The starting design is a 72-residue minibinder that lays two helices against a helical surface of FliJ, a flagellar export protein from Castellaniella sp.

Target sequence: MEKTQLDTLLRLKQEDCDQAGERLSALNARRTQAEAQLNQLNAYHQDYRERFQADAGHGLSAAKYANFHRFIATLEGAISQQNKAVAQLDGQVARQRQNWTAERRQLHAYETLQQRQTQQEAEQLQRREQREHDEIAARLLQAKAQER

Starting binder sequence: SGIPLETVFKAIMEVMKQIIRAQNGEFPDLTEDQRIELTAKLRNELLALAPLFMKVEEEEDRAAAEGGDEDA

Predicted structure:
């Protein structure tokens, strides 16, 4: 593989790794927001239950009991759906982390190939320069021998 | 506030229905990113409505207690 082709592939793979990392970061941010919303729902659920228990100590109308039941059921449904949303985002983060890791491993493989190719080119240049020095020395020696 | 408690509850139920629809994939024209964003916005609306429900419920409880005493 030519060095120019390898350099191009390396650049494209670096871009893939960067894009995978950006997607992972965005998914983590969404997961954090969803978890914050879940925590807020749990806080309202707890607050409403505590307020109802305090009111129960002073007697409850049938209407107030019915309002508690339907509102608390709604909050519990919202919490259930938000738990599902967080779980789905957890799965997406895990899969994208695996994708990002795979991209990084491929990038490292290309970097290793580039390093080896550069080293091989440096060694070939050194051998060529040594042969040129040896040839110049041999011709000088030959020229000397013919004069006499 | 003057807002009937039933009106606030109906708004909460509508928001909750939209959240469930989004989770069930009932908005096929949205990308996954757009669906997640929509769901997050709907959750914020629900979080705003929850304290309103509690406040209006407290106001109705006070009004019922005061009105009942005055009617008697």
């Amino acid at each position: 593989m030519e060095k120019t082709q390898l350099d191009t592939l390396l650049r494209l793979k670096q871009e893939d790794c960067d894009q995978a990392g950006e997607r992972l970061s965005a998914l983590n941010a969404r997961r954090t927001q969803a978890e914050a919303q879940l925590n807020q729902l749990n806080a309202y659920h707890q607050d409403y239950r505590e307020r109802f228990q305090a009111d129960a100590g002073h007697g409850l109308s049938a209407a107030k009991y019915a309002n508690f039941h339907r509102f608390i059921a709604t909050l519990e449904g919202a919490i259930s759906q938000q738990n599902k949303a967080v779980a789905q985002l957890d799965g997406q983060v895990a899969r994208q982390r695996q994708n990002w890791t795979a991209e990084r491993r491929q990038l490292h493989a290309y970097e290793t190939l580039q390093q080896r190719q550069t080293q091989q080119e440096a060694e070939q240049l050194q051998r060529r320069e040594q042969r040129e020095h040896d040839e110049i020395a041999a011709r000088l020696l030959q020229a000397k021998a013919q004069e006499r | 506030s003057g807002i009937p408690l039933e009106t606030v509850f109906k708004a909460i139920m509508e928001v909750m229905k939209q959240i469930i629809r989004a989770q069930n994939g009932e908005f096929p024209d949205l990308t996954e990113d757009q669906r997640i964003e929509l769901t997050a916005k709907l959750r914020n609306e629900l979080l705003a409505l929850a304290p309103l429900f509690m406040k209006v419920e407290e106001e109705e409880d006070r009004a019922a207690a005061e009105g009942g005493d005055e009617d008697a």

The binder's first helix runs along the target's Arg70, Phe71, Thr74, Ala78 and Gln81. Its second makes polar contacts near the target's Arg30 and Gln37, crosses the aromatic patch of Tyr44, Tyr48 and Phe71, and ends with acidic residues facing Arg51 and Lys64. All structures and outcomes here are computed, and none has been tested experimentally. Each mutant is compared with the parent sequence, the best design up to that point.

The first mutant combines F53L and M54F. Binder Phe53 rests on target Phe71, and binder Met54 lies against the target's Tyr44, Tyr48 and Phe71. Introduced together, these replacements are predicted to be a major setback for binding. No reliable binding arrangement emerges. Reshaping the side chains over the aromatic patch may spoil the fit, though the two effects cannot be separated here.

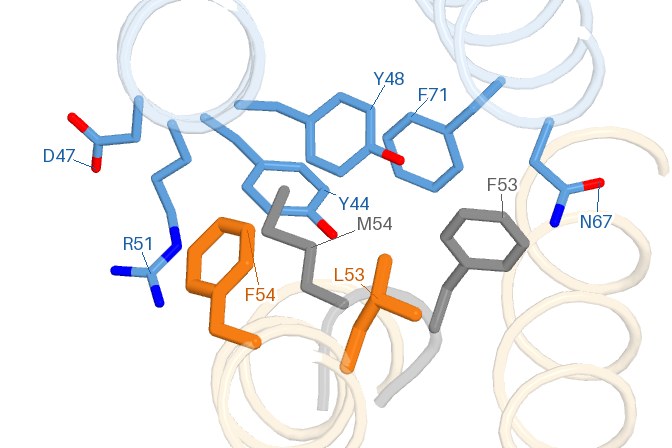
F53L and M54F near target Tyr44, Tyr48 and Phe71, with old side chains gray, new ones orange and target residues blue. Dashes in these pictures mark polar contacts in a single prediction; the discussion ignores those that don't recur across predictions.

Q23N shortens a first-helix amide that hydrogen-bonds to the backbone of target Gln81. It is predicted to make a better binder and is carried forward. Asn23 still hydrogen-bonds to Gln81, while binder Glu58 loses its salt bridge to target Arg51. The shorter side chain may give up less freedom on binding.

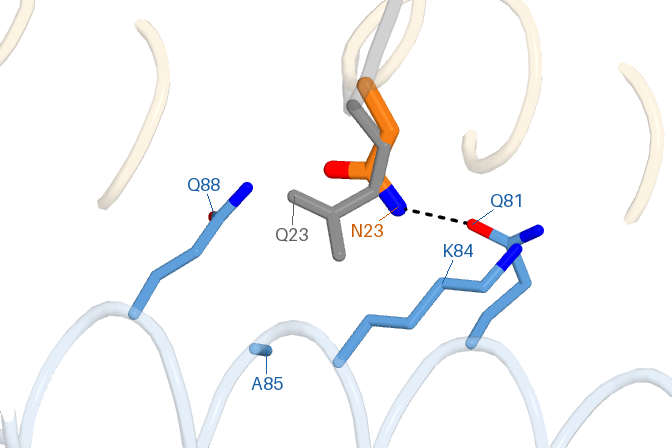
Q23N beside target Gln81, Lys84, Ala85 and Gln88.

L47I alters a leucine nestled among the target's Gln37, Gln40, Leu41 and Tyr44. Carrying it, the binder is predicted to bind more strongly, and this mutant becomes the parent sequence. Ile47 keeps those neighbors and adds a hydrogen bond from its backbone to Tyr44. Branching closer to the backbone perhaps seats the helix more snugly.

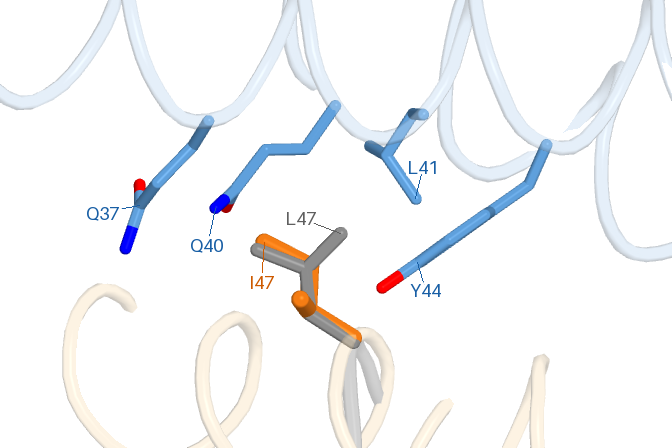
L47I among target Gln37, Gln40, Leu41 and Tyr44.

Next, N44D is paired with F53Y. Binder Asn44 hydrogen-bonds to target Gln37, and binder Phe53 leans on target Phe71. Predicted affinity goes up, and both replacements are kept. Asp44 retains the bond to Gln37. Tyr53 stays on Phe71 and adds hydrogen bonds to target Arg70 and the backbone of target Asn67. The added hydroxyl plausibly suits the polar rim of this patch, but neither replacement can be credited alone.

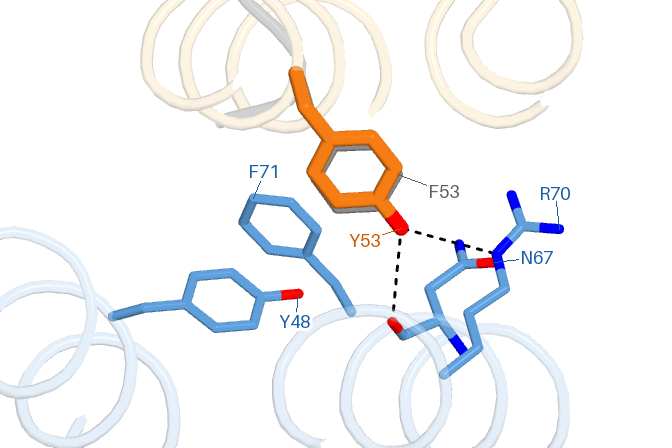
F53Y with target Tyr48, Asn67, Arg70 and Phe71.

E6Q and D44E change the binder's salt-bridge partner for target Arg70 and its hydrogen-bond partner for target Gln37, respectively. The pair seems unfavorable to predicted binding. Gln6 makes only a hydrogen bond to Arg70, while Glu44 still reaches Gln37. Binder Ile12 loses touch with target Phe71, and binder Tyr53 with the backbone of target Asn67. The lost charge, the longer acid or both could be responsible.

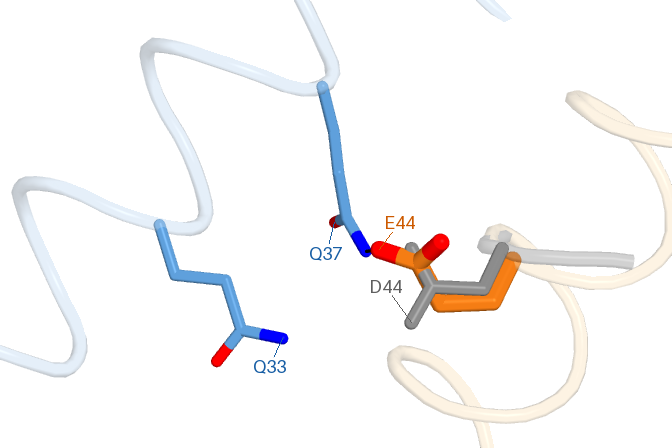
D44E facing target Gln33 and Gln37.

E57R reverses the charge of a glutamate that lies against target Tyr48 and hydrogen-bonds to it. The mutant falls far short of the parent sequence in predicted binding. The binder adopts a different pose, with Arg57 forming a salt bridge to target Asp47. A positive charge is probably ill suited to the original site near the target's Arg51 and Lys64.

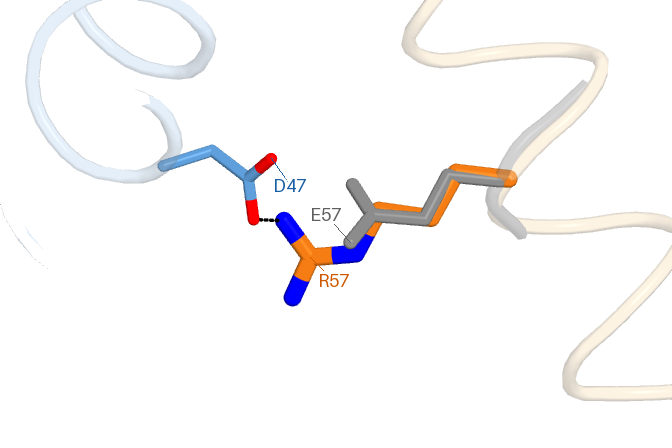
E57R and target Asp47, with the two binders superposed.

I12H and P51I replace residues that touch target Phe71 and target Tyr44, respectively. Together they are a large predicted setback. His12 meets the target's Phe71 and Thr74, and Ile51 stays on Tyr44, but the second helix loses contacts with the target's Arg30, Gln37 and Gln40. Burying a polar ring may be costly, or removing proline may reshape the helix.

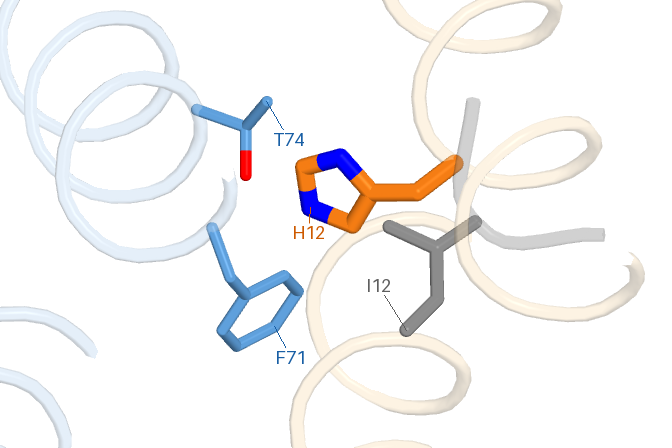
I12H next to target Phe71 and Thr74.

E58R reverses a charge that, in this parent sequence, only grazes target Arg51. Predicted binding is essentially unchanged. Arg58 sits near the like charge of Arg51, but flexible side chains at the edge of an interface can probably turn toward water and soften the repulsion.

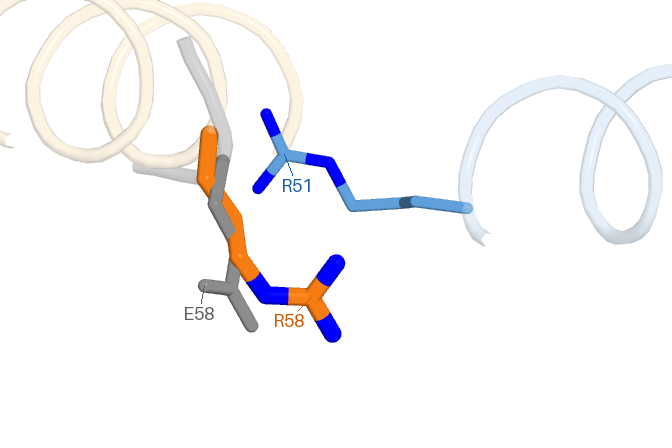
E58R near target Arg51.

M54F now appears alone, replacing the methionine that spans the target's Tyr44, Tyr48 and Phe71. This mutant is expected to be a much weaker binder, and no dependable pose is found for it. A rigid ring likely cannot follow the contours that flexible methionine fits. This replacement could by itself account for the first mutant's result.

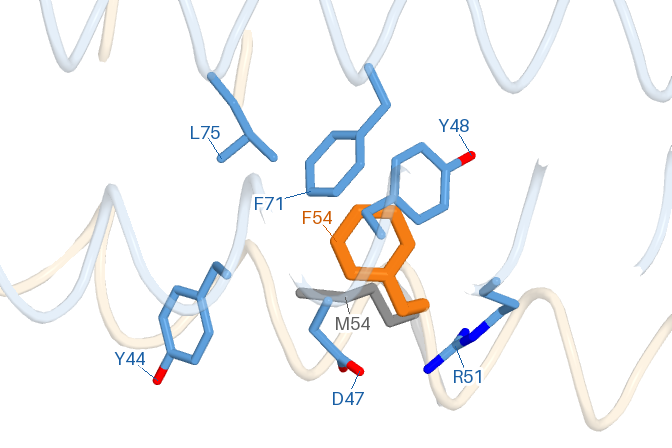
M54F overlaid on the parent complex, among target Tyr44, Tyr48, Phe71 and Leu75.

R35T replaces a second-helix arginine that has no consistent contact with the target. Predicted affinity drops sharply, and the binder's placement becomes uncertain. Interface contacts do not explain this. Threonine is a poorer helix former than arginine, so the cost may lie in the binder's own fold.

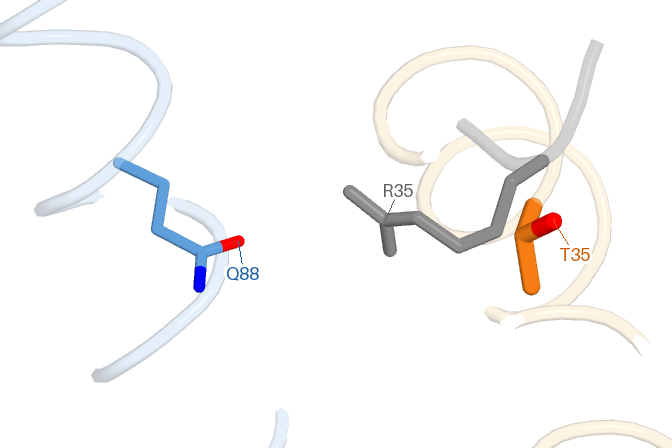
R35T overlaid on the parent complex, with target Gln88.

E57V puts a small hydrophobic side chain in place of the glutamate bonded to target Tyr48. It appears unfavorable to modelled binding. Valine touches target Lys64 instead, and binder Met54 slips off target Tyr44. Together with the arginine result, this suggests that the site prefers an acid able to reach Tyr48.

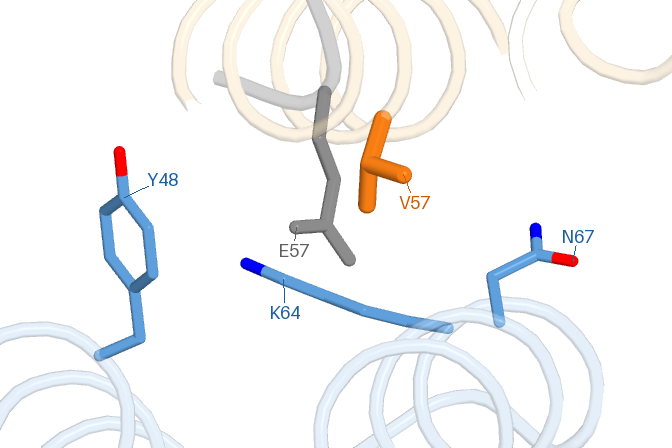
E57V with target Tyr48, Lys64 and Asn67.

Y53A removes the ring that covers target Phe71 and the hydrogen bonds to the target's Asn67 and Arg70. The mutant is predicted to perform far worse than the parent sequence, and it has no well-defined pose. Alanine is presumably too small to fill this part of the interface.

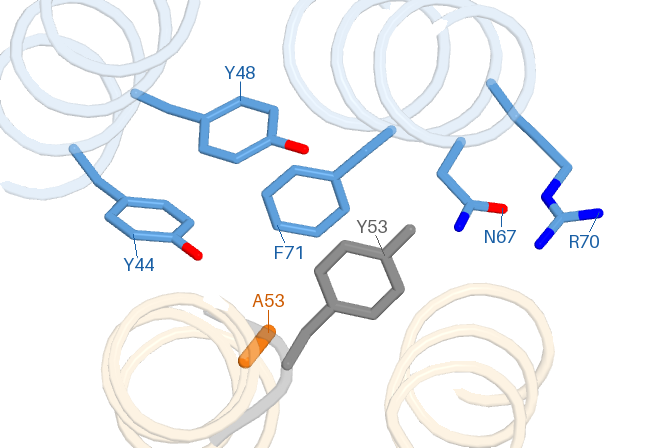
Y53A near target Asn67, Arg70 and Phe71.

F9W enlarges a first-helix ring that lies along target Arg70. The change is neutral for predicted binding. Trp9 keeps Arg70 and also reaches the target's Phe71 and Thr74. There seems to be room for a larger ring, but touching more of the target does not guarantee a gain.

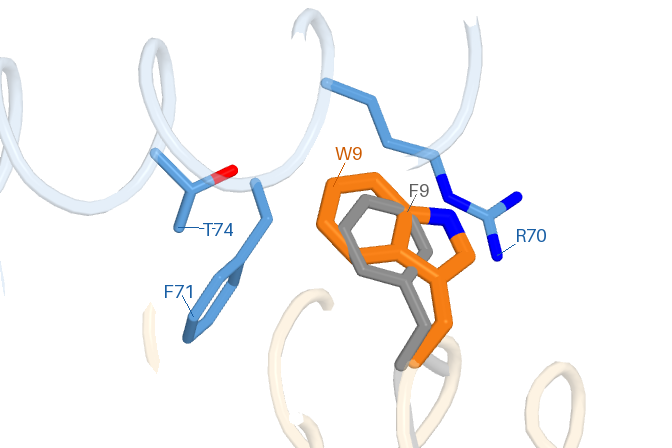
F9W against target Arg70, Phe71 and Thr74.

I12L and Y53D change two residues that contact target Phe71, with Tyr53 also bonded to the target's Asn67 and Arg70. The pair is predicted to leave a much poorer binder, which cannot be placed reliably. Losing the ring at position 53 is a likely cause, given the alanine result, although Leu12 may contribute.

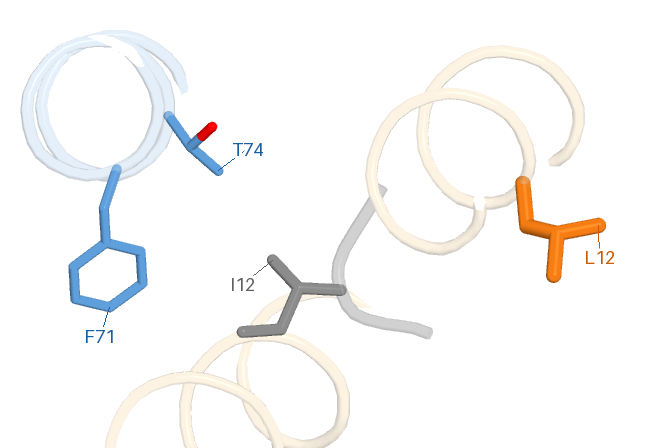
I12L overlaid on the parent complex, near target Phe71 and Thr74.

E6D shortens the acid paired with target Arg70. This mutant is expected to bind about as well as the parent sequence. Asp6 preserves the salt bridge, suggesting that the long arginine can accommodate either acid.

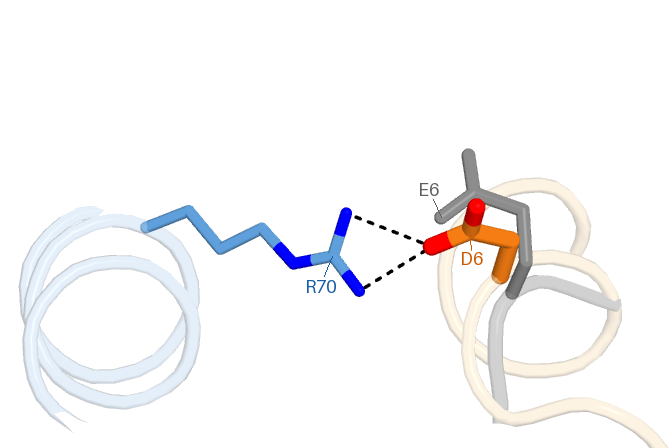
E6D facing target Arg70.

Y53H puts a smaller ring in place of the tyrosine that engages the target's Asn67, Arg70 and Phe71. Predicted affinity stays about the same. The pose shifts: His53 contacts the target's Tyr44, Tyr48 and Phe71 and hydrogen-bonds to Tyr44, while binder Glu6 loses its salt bridge. A polar aromatic ring can apparently serve here in more than one way. Tyrosine remains in the parent sequence.

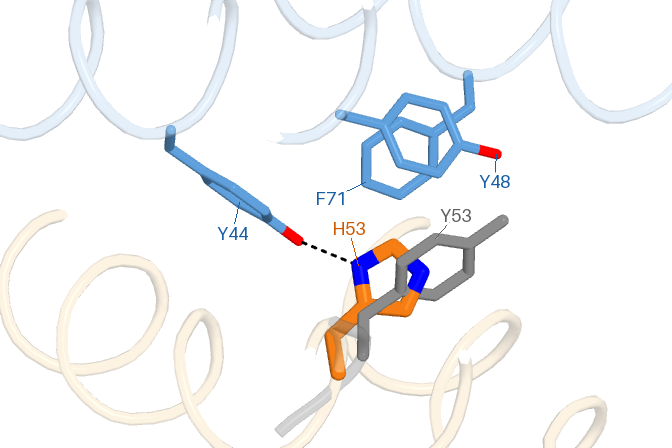
Y53H with target Tyr44, Tyr48 and Phe71, the two binders superposed.

A50M lengthens a small side chain that touches target Tyr44. It proves favorable to predicted binding and joins the parent sequence. Met50 reaches the target's Phe71 and Leu75 as well as Tyr44, probably filling hydrophobic space that alanine leaves empty. Elsewhere, binder Glu37 takes over from Asp33 in pairing with target Arg30, and binder Ile12 parts from Phe71.

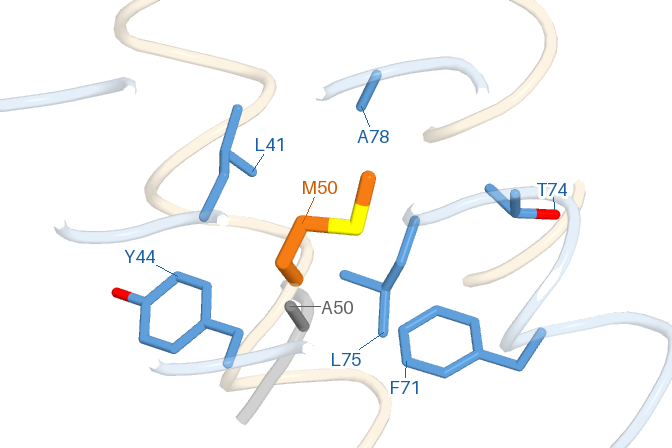
A50M among target Leu41, Tyr44, Phe71 and Leu75.

M13Q makes a polar replacement for a methionine that just brushes target Thr74. The mutant roughly matches the parent sequence in predicted binding. Gln13 finds no lasting target partner, and there is probably little contact to lose.

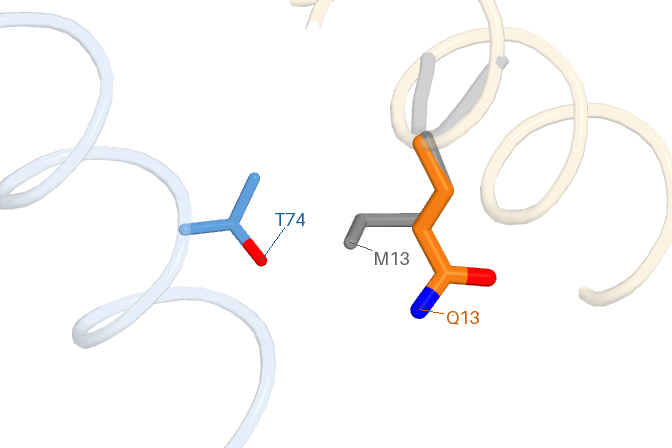
M13Q near target Thr74.

E58Y replaces a glutamate that, in the current parent sequence, again forms a salt bridge with target Arg51. This is predicted to be a neutral change. Tyr58 scarcely reaches Arg51, and binder Asn23 loses its bond to target Gln81. As with arginine at this position, the result suggests that the salt bridge contributes little.

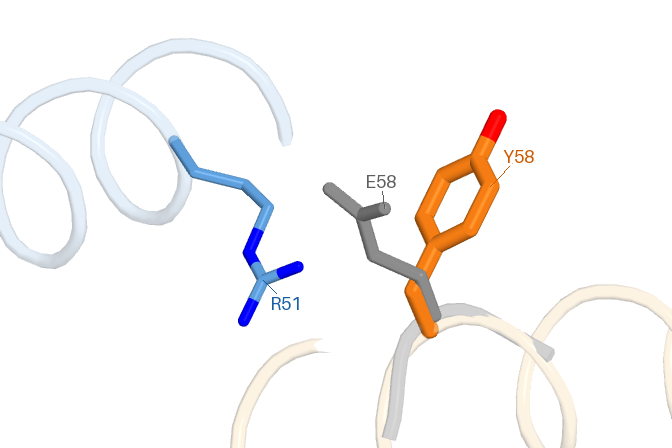
E58Y beside target Arg51.

The best design overall carries Q23N, N44D, L47I, A50M and F53Y. Its interface is modelled with confidence, and it is predicted to bind far better than the starting design.

Final binder sequence: SGIPLETVFKAIMEVMKQIIRANNGEFPDLTEDQRIELTAKLRDELIALMPLYMKVEEEEDRAAAEGGDEDA

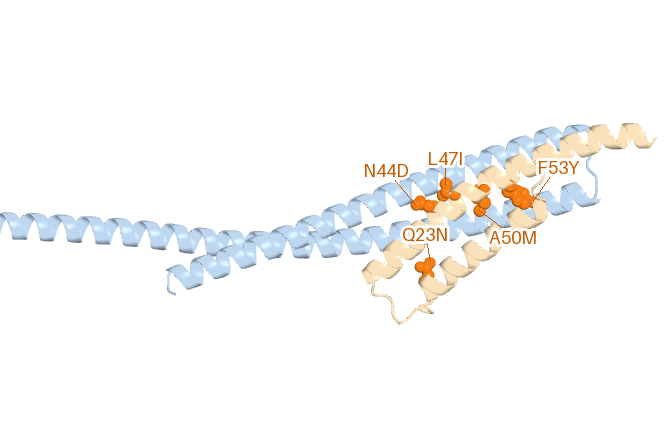
The final complex, with the target pale blue, the binder pale orange and side chains that differ from the start shown as orange spheres.

The predictions favor a binder that fits closely over the target's Tyr44, Tyr48, Phe71 and Leu75. On the binder, that means flexible methionines at 50 and 54, an aromatic ring at 53, such as tyrosine or histidine, and isoleucine at 47 beside target Leu41. Around this core, they favor glutamate at 57, which in the final model engages the target's Tyr48, Arg51, Lys64 and Asn67, and asparagine at 23 for target Gln81. Aspartate at 44 faces the target's Gln33 and Gln37, though its benefit is seen only together with Tyr53.

The margins look more forgiving: binder position 6 accepts either acid, 9 takes tryptophan, 13 takes glutamine, and 58 tolerates arginine or tyrosine. The predictions argue against phenylalanine at 54, alanine at 53, and arginine or valine at 57, and they suggest caution at 12 and 51, which are changed only in pairs. They also disfavor threonine at 35, a reminder that a residue can matter without any steady contact with the target.